Researcher: The target is the UPF0145 protein TICRE_06310: MILVNTDYITGKELEMLSLVKGSTIQTKNVGKDISQGLKHLIGGELKAYNEMMNDARALATKRMVEEAISLEADAVVNIRYASAAIMQGAAEVIVYGTAVKFK

The starting binder is a nanobody: QWQLVESGGGLVQAGGSLRLSCTASGFTFSKFILGWYRQTAGNEREWVALITSRGYPDYADSVKGRFTISRDNAKNTVYLQMNSLKPEDTAVYYCTASLIDPERGLYTDYWGQGTPVTVSS

Folding the sequences together gives this model.
């Protein structure tokens, strides 16, 4: 399935099917390495946090694509990512876009 | 060309345990989201568990606390440890591998053929 953040695909005419979305909620239950306030700013802790957010975006994207597949879409266009703190120690990653079919 | 092959299914008594395995051939799992789905006769496939490329697991509420997903990238294998099995866990279990390729703007999803699990009362 083709995934783009533009509202077009070069050489294709698009039929809009539906808005589709995927999300995941990530918790920051990090181990003892962040017991001190400054420790979670150390490069190793930031790498682990970055990898967690990469996984969250990948999982949210998979969930959005599963919605698009259920609609028999050829692609998802206009893709946008968002993240927000829900509560202390938890954040949501959301992705959304428009499922389309090629004419 | 690549393939996903499930194994470890069978007949087990309620309260028992099984460990499912799924091995890929033709490529490596390392960047894939791996998962397990199940299907009972006459019903849609139901998501059971997944594990991200970094090894973070997630579970359906119906199996949380009883099932554990794990991955061994060196063996190109994903596992589902199923404990405290109930008759409602009876299904055909399917392994999946999903890749988001941002350089190509592509999503790819692969499915195994399934392995049956029967939980007797």
């Amino acid at each position: 399935m083709i995934l783009v953040n533009t509202d077009y695909i070069t050489g294709k005419e698009l039929e809009m099917l539906s808005l589709v979305k995927g999300s995941t909620i990530q918790t920051k239950n990090v181990g003892k390495d962040i017991s001190q306030g400054l420790k979670h700013l150390i490069g190793g802790e930031l790498k682990a946090y970055n990898e967690m957010m990469n996984d969250a975006r990948a999982l949210a994207t998979k969930r959005m694509v599963e919605e698009a597949i259920s609609l028999e879409a050829d692609a998802v266009v206009n893709i946008r990512y968002a993240s927000a703190a829900i509560m202390q120690g938890a954040a949501e990653v959301i992705v959304y876009g428009t499922a389309v079919k090629f004419k | 060309q690549w393939q996903l092959v499930e194994s470890g299914g069978g007949l087990v008594q309620a309260g028992g345990s099984l460990r499912l395995s799924c091995t890929a051939s033709g490529f490596t799992f390392s960047k894939f989201i791996l998962g397990w789905y199940r299907q009972t006769a006459g019903n849609e496939r139901e998501w059971v568990a997944l594990i991200t490329s970094r090894g973070y697991p997630d579970y359906a509420d119906s199996v949380k606390g009883r099932f554990t997903i794990s991955r061994d990238n060196a063996k190109n294998t994903v596992y589902l440890q199923m404990n405290s099995l109930k008759p409602e866990d009876t299904a055909v279990y399917y392994c999946t591998a999903s890749l988001i390729d941002p350089e190509r703007g592509l999503y790819t999803d692969y499915w195994g053929q399934g392995t049956p699990v029967t939980v007797s009362s």

Where do they meet?

Modeller: All structures and binding outcomes here are computed predictions, not measurements. Numbering runs sequentially along each chain, without an antibody scheme. The binder covers a helical face of the target, with CDR2 around target D55, and CDR1 and CDR3 near target A58 and K62. CDR3 also pairs its backbone with the target's strand from M1 to L3.

Researcher: Take the best design so far as the parent. What does D109Q in CDR3 do?

Modeller: Predicted affinity decreases. Binder D109 forms a salt bridge with target K62, and the variant has no reliable pose. Glutamine can hydrogen-bond but is neutral, so the charge probably matters.

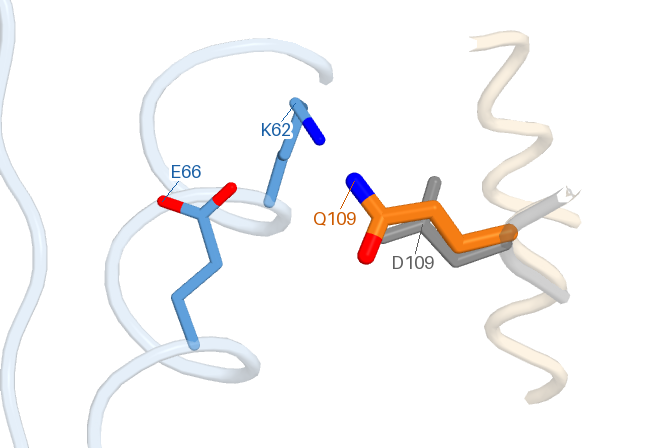
D109Q overlaid on the parent's pose, with the old side chain gray, the new one orange, and target K62 and E66 blue. The close-ups each come from a single predicted structure, whose polar contacts are dashed; some don't hold up in repeat predictions, and the text doesn't count them.

Researcher: And R54D in CDR2?

Modeller: Predicted affinity is lower. The arginine lies against target E51, M52 and D55. Aspartate's placement is uncertain, but a negative charge would plausibly be repelled by this acidic patch.

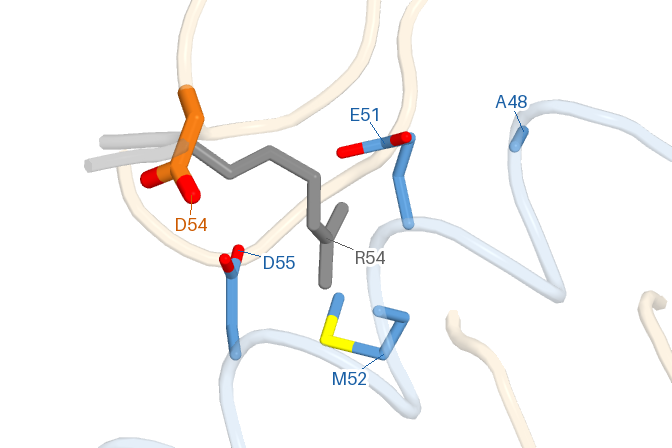
R54D with target A48, E51, M52 and D55.

Researcher: What about L106F in CDR3?

Modeller: This substitution lowers predicted affinity. Leucine rests on I2 of the target strand. A rigid ring may fit less well there, though the complex is too uncertain to show it.

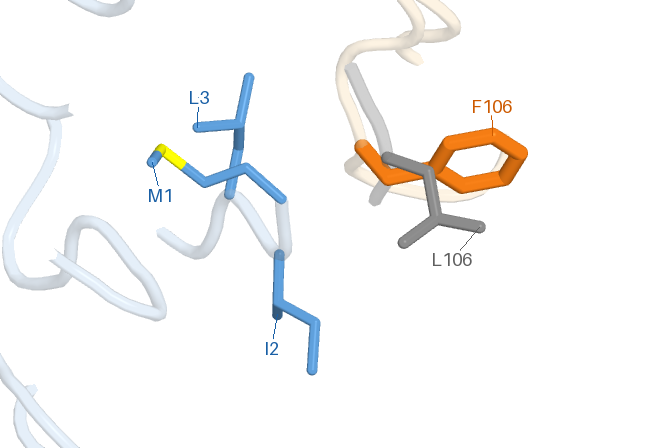
L106F with target M1, I2 and L3.

Researcher: How does S98D in CDR3 fare?

Modeller: Predicted affinity decreases. Serine touches and hydrogen-bonds to target K62. Aspartate could in principle pair with that lysine, yet no dependable pose emerges. Perhaps space is tight, or another acid is unwelcome where binder D109 already supplies one.

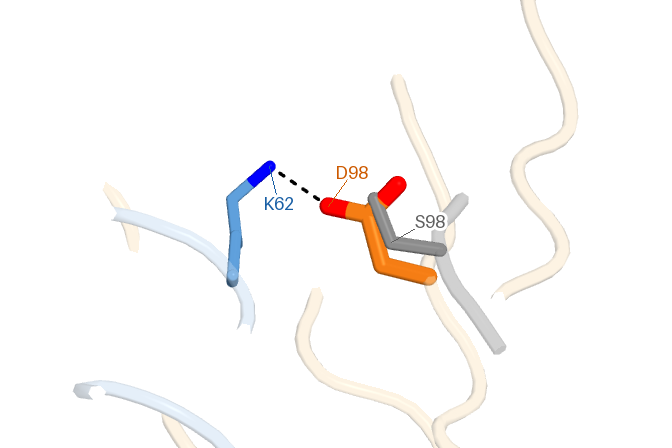
S98D beside target K62.

Researcher: What happens with S53N in CDR2?

Modeller: The variant has lower predicted affinity. Serine hydrogen-bonds to target D55, whereas asparagine cannot be placed with confidence. Being able to donate a hydrogen bond is apparently not enough here.

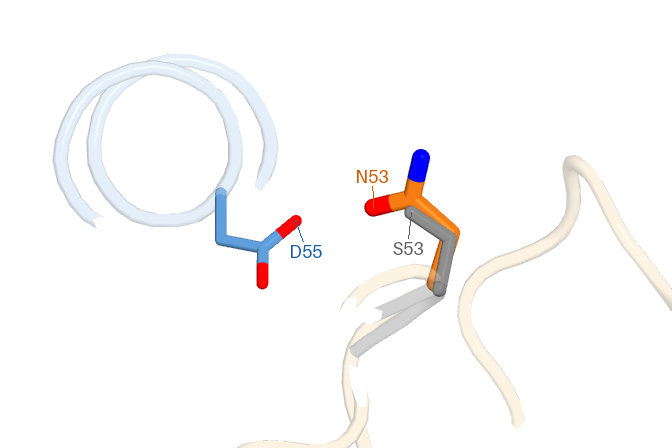
S53N overlaid on the parent's pose, beside target D55.

Researcher: And Y107M in CDR3?

Modeller: Predicted affinity decreases. The tyrosine nestles against target L3, K62 and V65, hydrogen-bonds to K62, and pairs its backbone with that of target M1. Methionine is hydrophobic but lacks the ring and hydroxyl, which may explain why the variant has no clear pose.

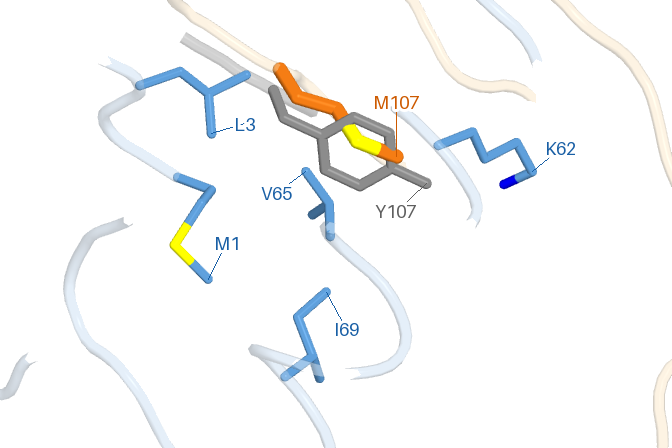
Y107M with target M1, L3, K62, V65 and I69.

Researcher: What about Y107E?

Modeller: Predicted affinity is lower than the parent's. Glutamate might attract target K62, but it is a poor replacement for a ring against nonpolar target L3 and V65. Its contacts remain unresolved.

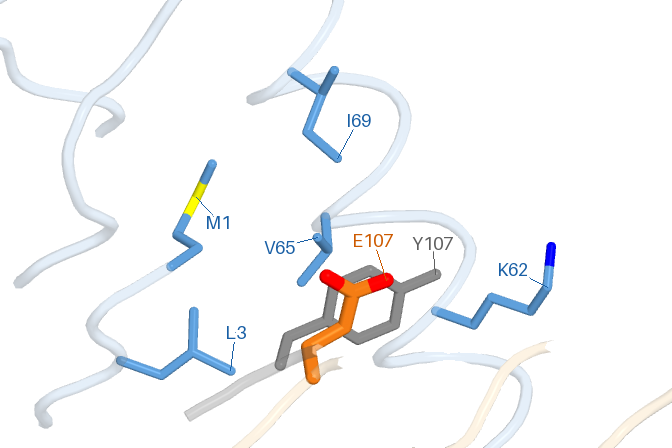
Y107E with target M1, L3, K62, V65 and I69.

Researcher: And Y107R?

Modeller: That also decreases predicted affinity, so the starting design remains the parent. The pose is unreliable, but arginine would bring positive charge toward target K62. Together, these substitutions suggest that the site prefers tyrosine's flat ring with a polar tip.

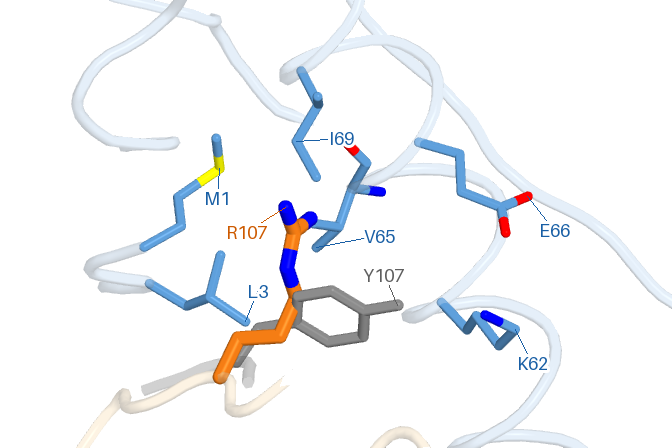
Y107R overlaid on the parent's pose, with target M1, L3, K62, V65, E66 and I69.

Researcher: What does S53P do?

Modeller: Predicted affinity increases, and this variant becomes the parent. Serine's hydrogen bond to target D55 disappears and proline only grazes that residue, so these contacts do not explain the gain. Proline restricts the backbone and may hold CDR2 in a useful shape, which serine and asparagine would not enforce.

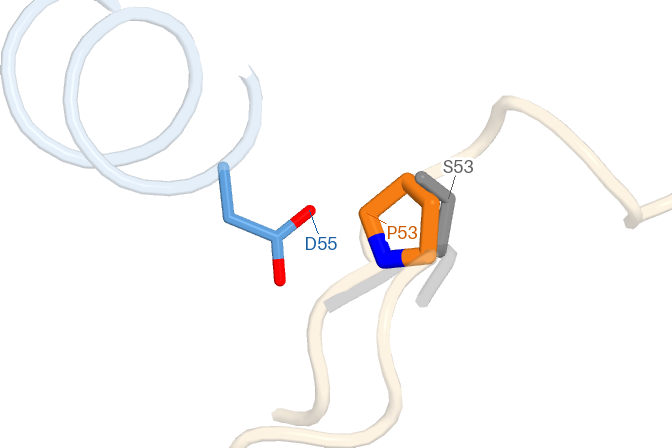
S53P beside target D55.

Researcher: With P53 in place, how does R54L fare?

Modeller: Predicted affinity is far lower. In this parent, binder R54 contacts target E51, M52 and D55, hydrogen-bonds to target Q26, and holds D55 through a salt bridge and a backbone hydrogen bond. Leucine yields no trustworthy pose, probably because its side chain offers nothing to the polar groups.

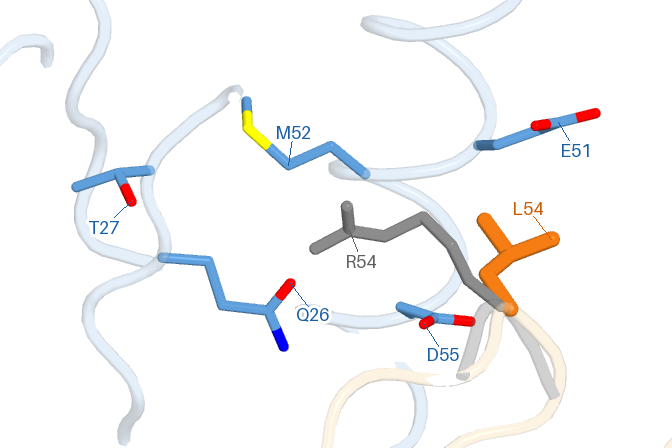
R54L overlaid on the parent's pose, with target Q26, T27, E51, M52 and D55.

Researcher: And I100L in CDR3?

Modeller: Predicted affinity decreases sharply. Isoleucine sits against A58 and T61 on the target helix. Leucine is the same size but branches differently, so shape may matter, although without a reliable pose the size of the loss is unexplained.

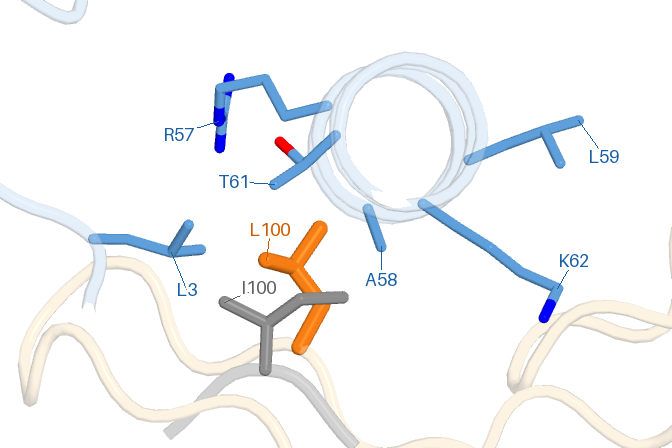
I100L overlaid on the parent's pose, with target L3, R57, A58, L59, T61 and K62.

Researcher: What about I33L in CDR1?

Modeller: It gives lower predicted affinity. Isoleucine fits against target A58, L59 and K62. Moving the branch outward may spoil that fit, but the new arrangement is uncertain.

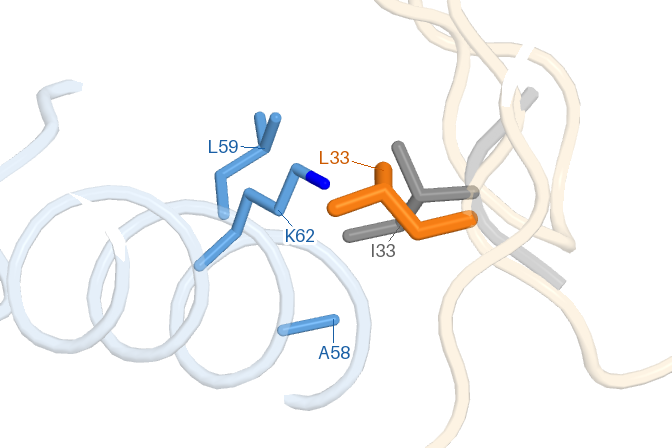
I33L with target A58, L59 and K62.

Researcher: How about T52H in CDR2?

Modeller: There is a large decrease in predicted affinity. Threonine tucks against target D55 and hydrogen-bonds to it. The variant cannot be positioned confidently, and I suspect the ring is too bulky for that space.

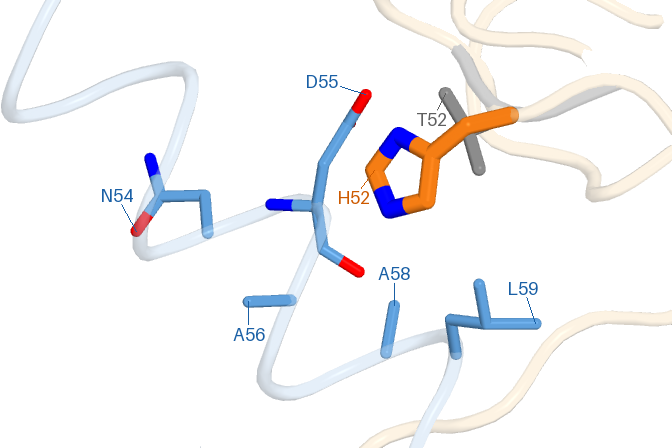
T52H overlaid on the parent's pose, with target N54, D55, A56, A58 and L59.

Researcher: And R54H?

Modeller: Predicted affinity is higher, so H54 joins P53 in the parent. Histidine gives up arginine's salt bridge and its contacts with target Q26 and M52. It still lies against target E51 and D55, keeps the backbone hydrogen bond to D55, and hydrogen-bonds to it through the side chain too. Meanwhile, binder Y56 shifts its contacts from target Q26 to M52 and D55. A compact hydrogen-bond donor may suit this acidic patch, as aspartate and leucine do not, while leaving room for Y56.

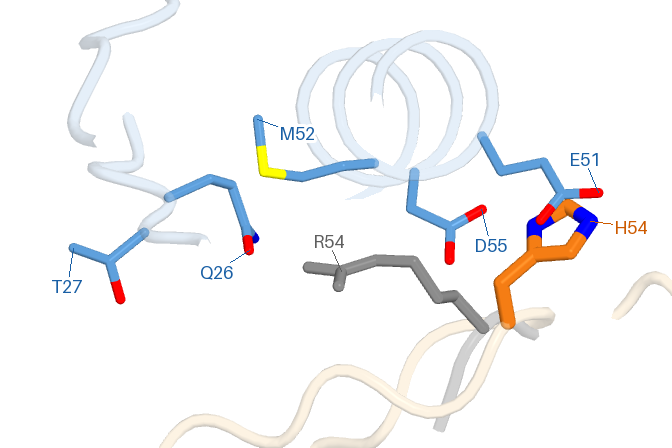
R54H with target Q26, T27, E51, M52 and D55.

Researcher: What does S98Y do?

Modeller: Predicted affinity is much lower. Tyrosine still touches target K62 but loses serine's hydrogen bond. Binder Y107 also loses its packing against target L3 and K62, and its hydrogen bond to K62. The bulk seems to disturb that neighbour, and together with S98D this points to a small, neutral residue here.

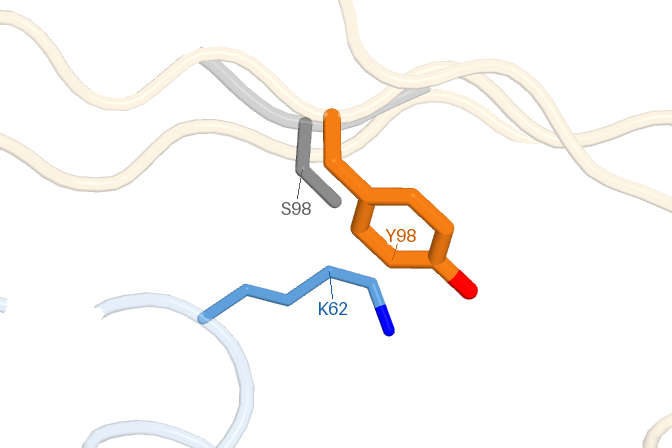
S98Y beside target K62.

Researcher: How does I100Y fare?

Modeller: Predicted affinity increases, and the substitution is carried forward. Tyrosine loses isoleucine's contact with target A58, keeps target T61, and reaches target L3, packing against it and hydrogen-bonding to its backbone. Binder Y107 gains contact with T61 but loses its hydrogen bond to target K62, and binder S98 no longer packs against that lysine. Bridging helix and strand, which neither isoleucine nor leucine seems suited to do, plausibly outweighs those losses.

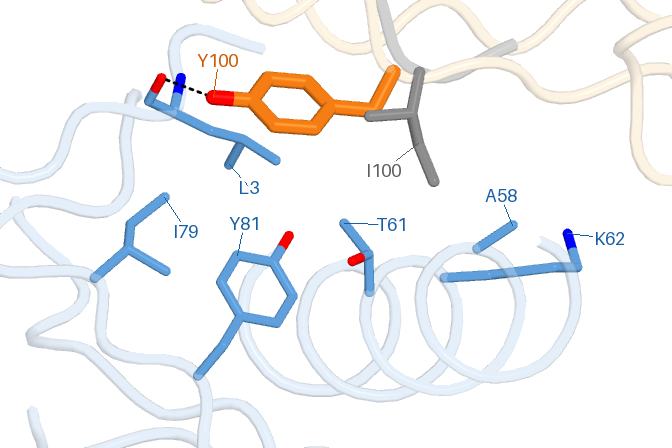
I100Y with target L3, A58, T61, K62, I79 and Y81.

Researcher: What about P53S in this parent?

Modeller: Predicted affinity decreases greatly, so proline stays. It now rests against target D55, and restoring serine leaves no convincing pose. This fits the idea that proline supports the loop's shape.

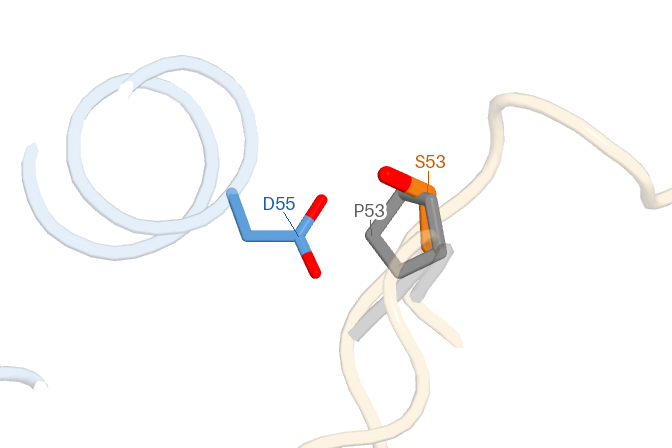
P53S overlaid on the parent's pose, beside target D55.

Researcher: Which variant ranks highest overall?

Modeller: The one combining S53P, R54H and I100Y. Its predicted affinity is far higher than the starting design's, and its interface is modelled with moderate confidence. Its sequence is: QWQLVESGGGLVQAGGSLRLSCTASGFTFSKFILGWYRQTAGNEREWVALITPHGYPDYADSVKGRFTISRDNAKNTVYLQMNSLKPEDTAVYYCTASLYDPERGLYTDYWGQGTPVTVSS

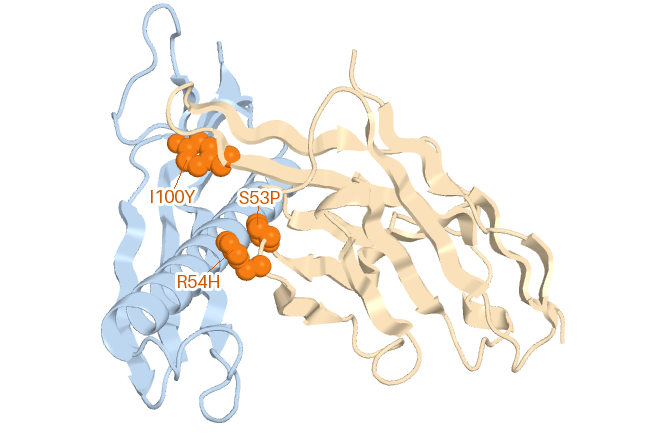
The whole complex, with the target pale blue, the binder pale orange, and the side chains from S53P, R54H and I100Y as orange spheres.

Researcher: What does this target want from a binder?

Modeller: Around target D55, the predictions favor compact hydrogen-bond donors at binder T52 and H54, with a rigid P53 between them and Y56 packing alongside. Along the helical face, they favor hydrophobic I33, a small, polar S98, and an acidic D109, although its initial salt bridge is not seen in the final interface. Binder L50 on target L59, binder D58 paired with target R63, and binder Y37 hydrogen-bonded to target E66 also contribute contacts, but no substitution tests them.

At the target strand, the favored arrangement has backbone pairing through binder G105 and Y107, with tyrosines at 100 and 107 spanning strand and helix. The predictions argue against an acidic or purely hydrophobic side chain at binder position 54, added bulk at 52, 98 or 106, and replacing the ring at 107. Even leucine in place of isoleucine, at 33 or 100, lowers predicted affinity.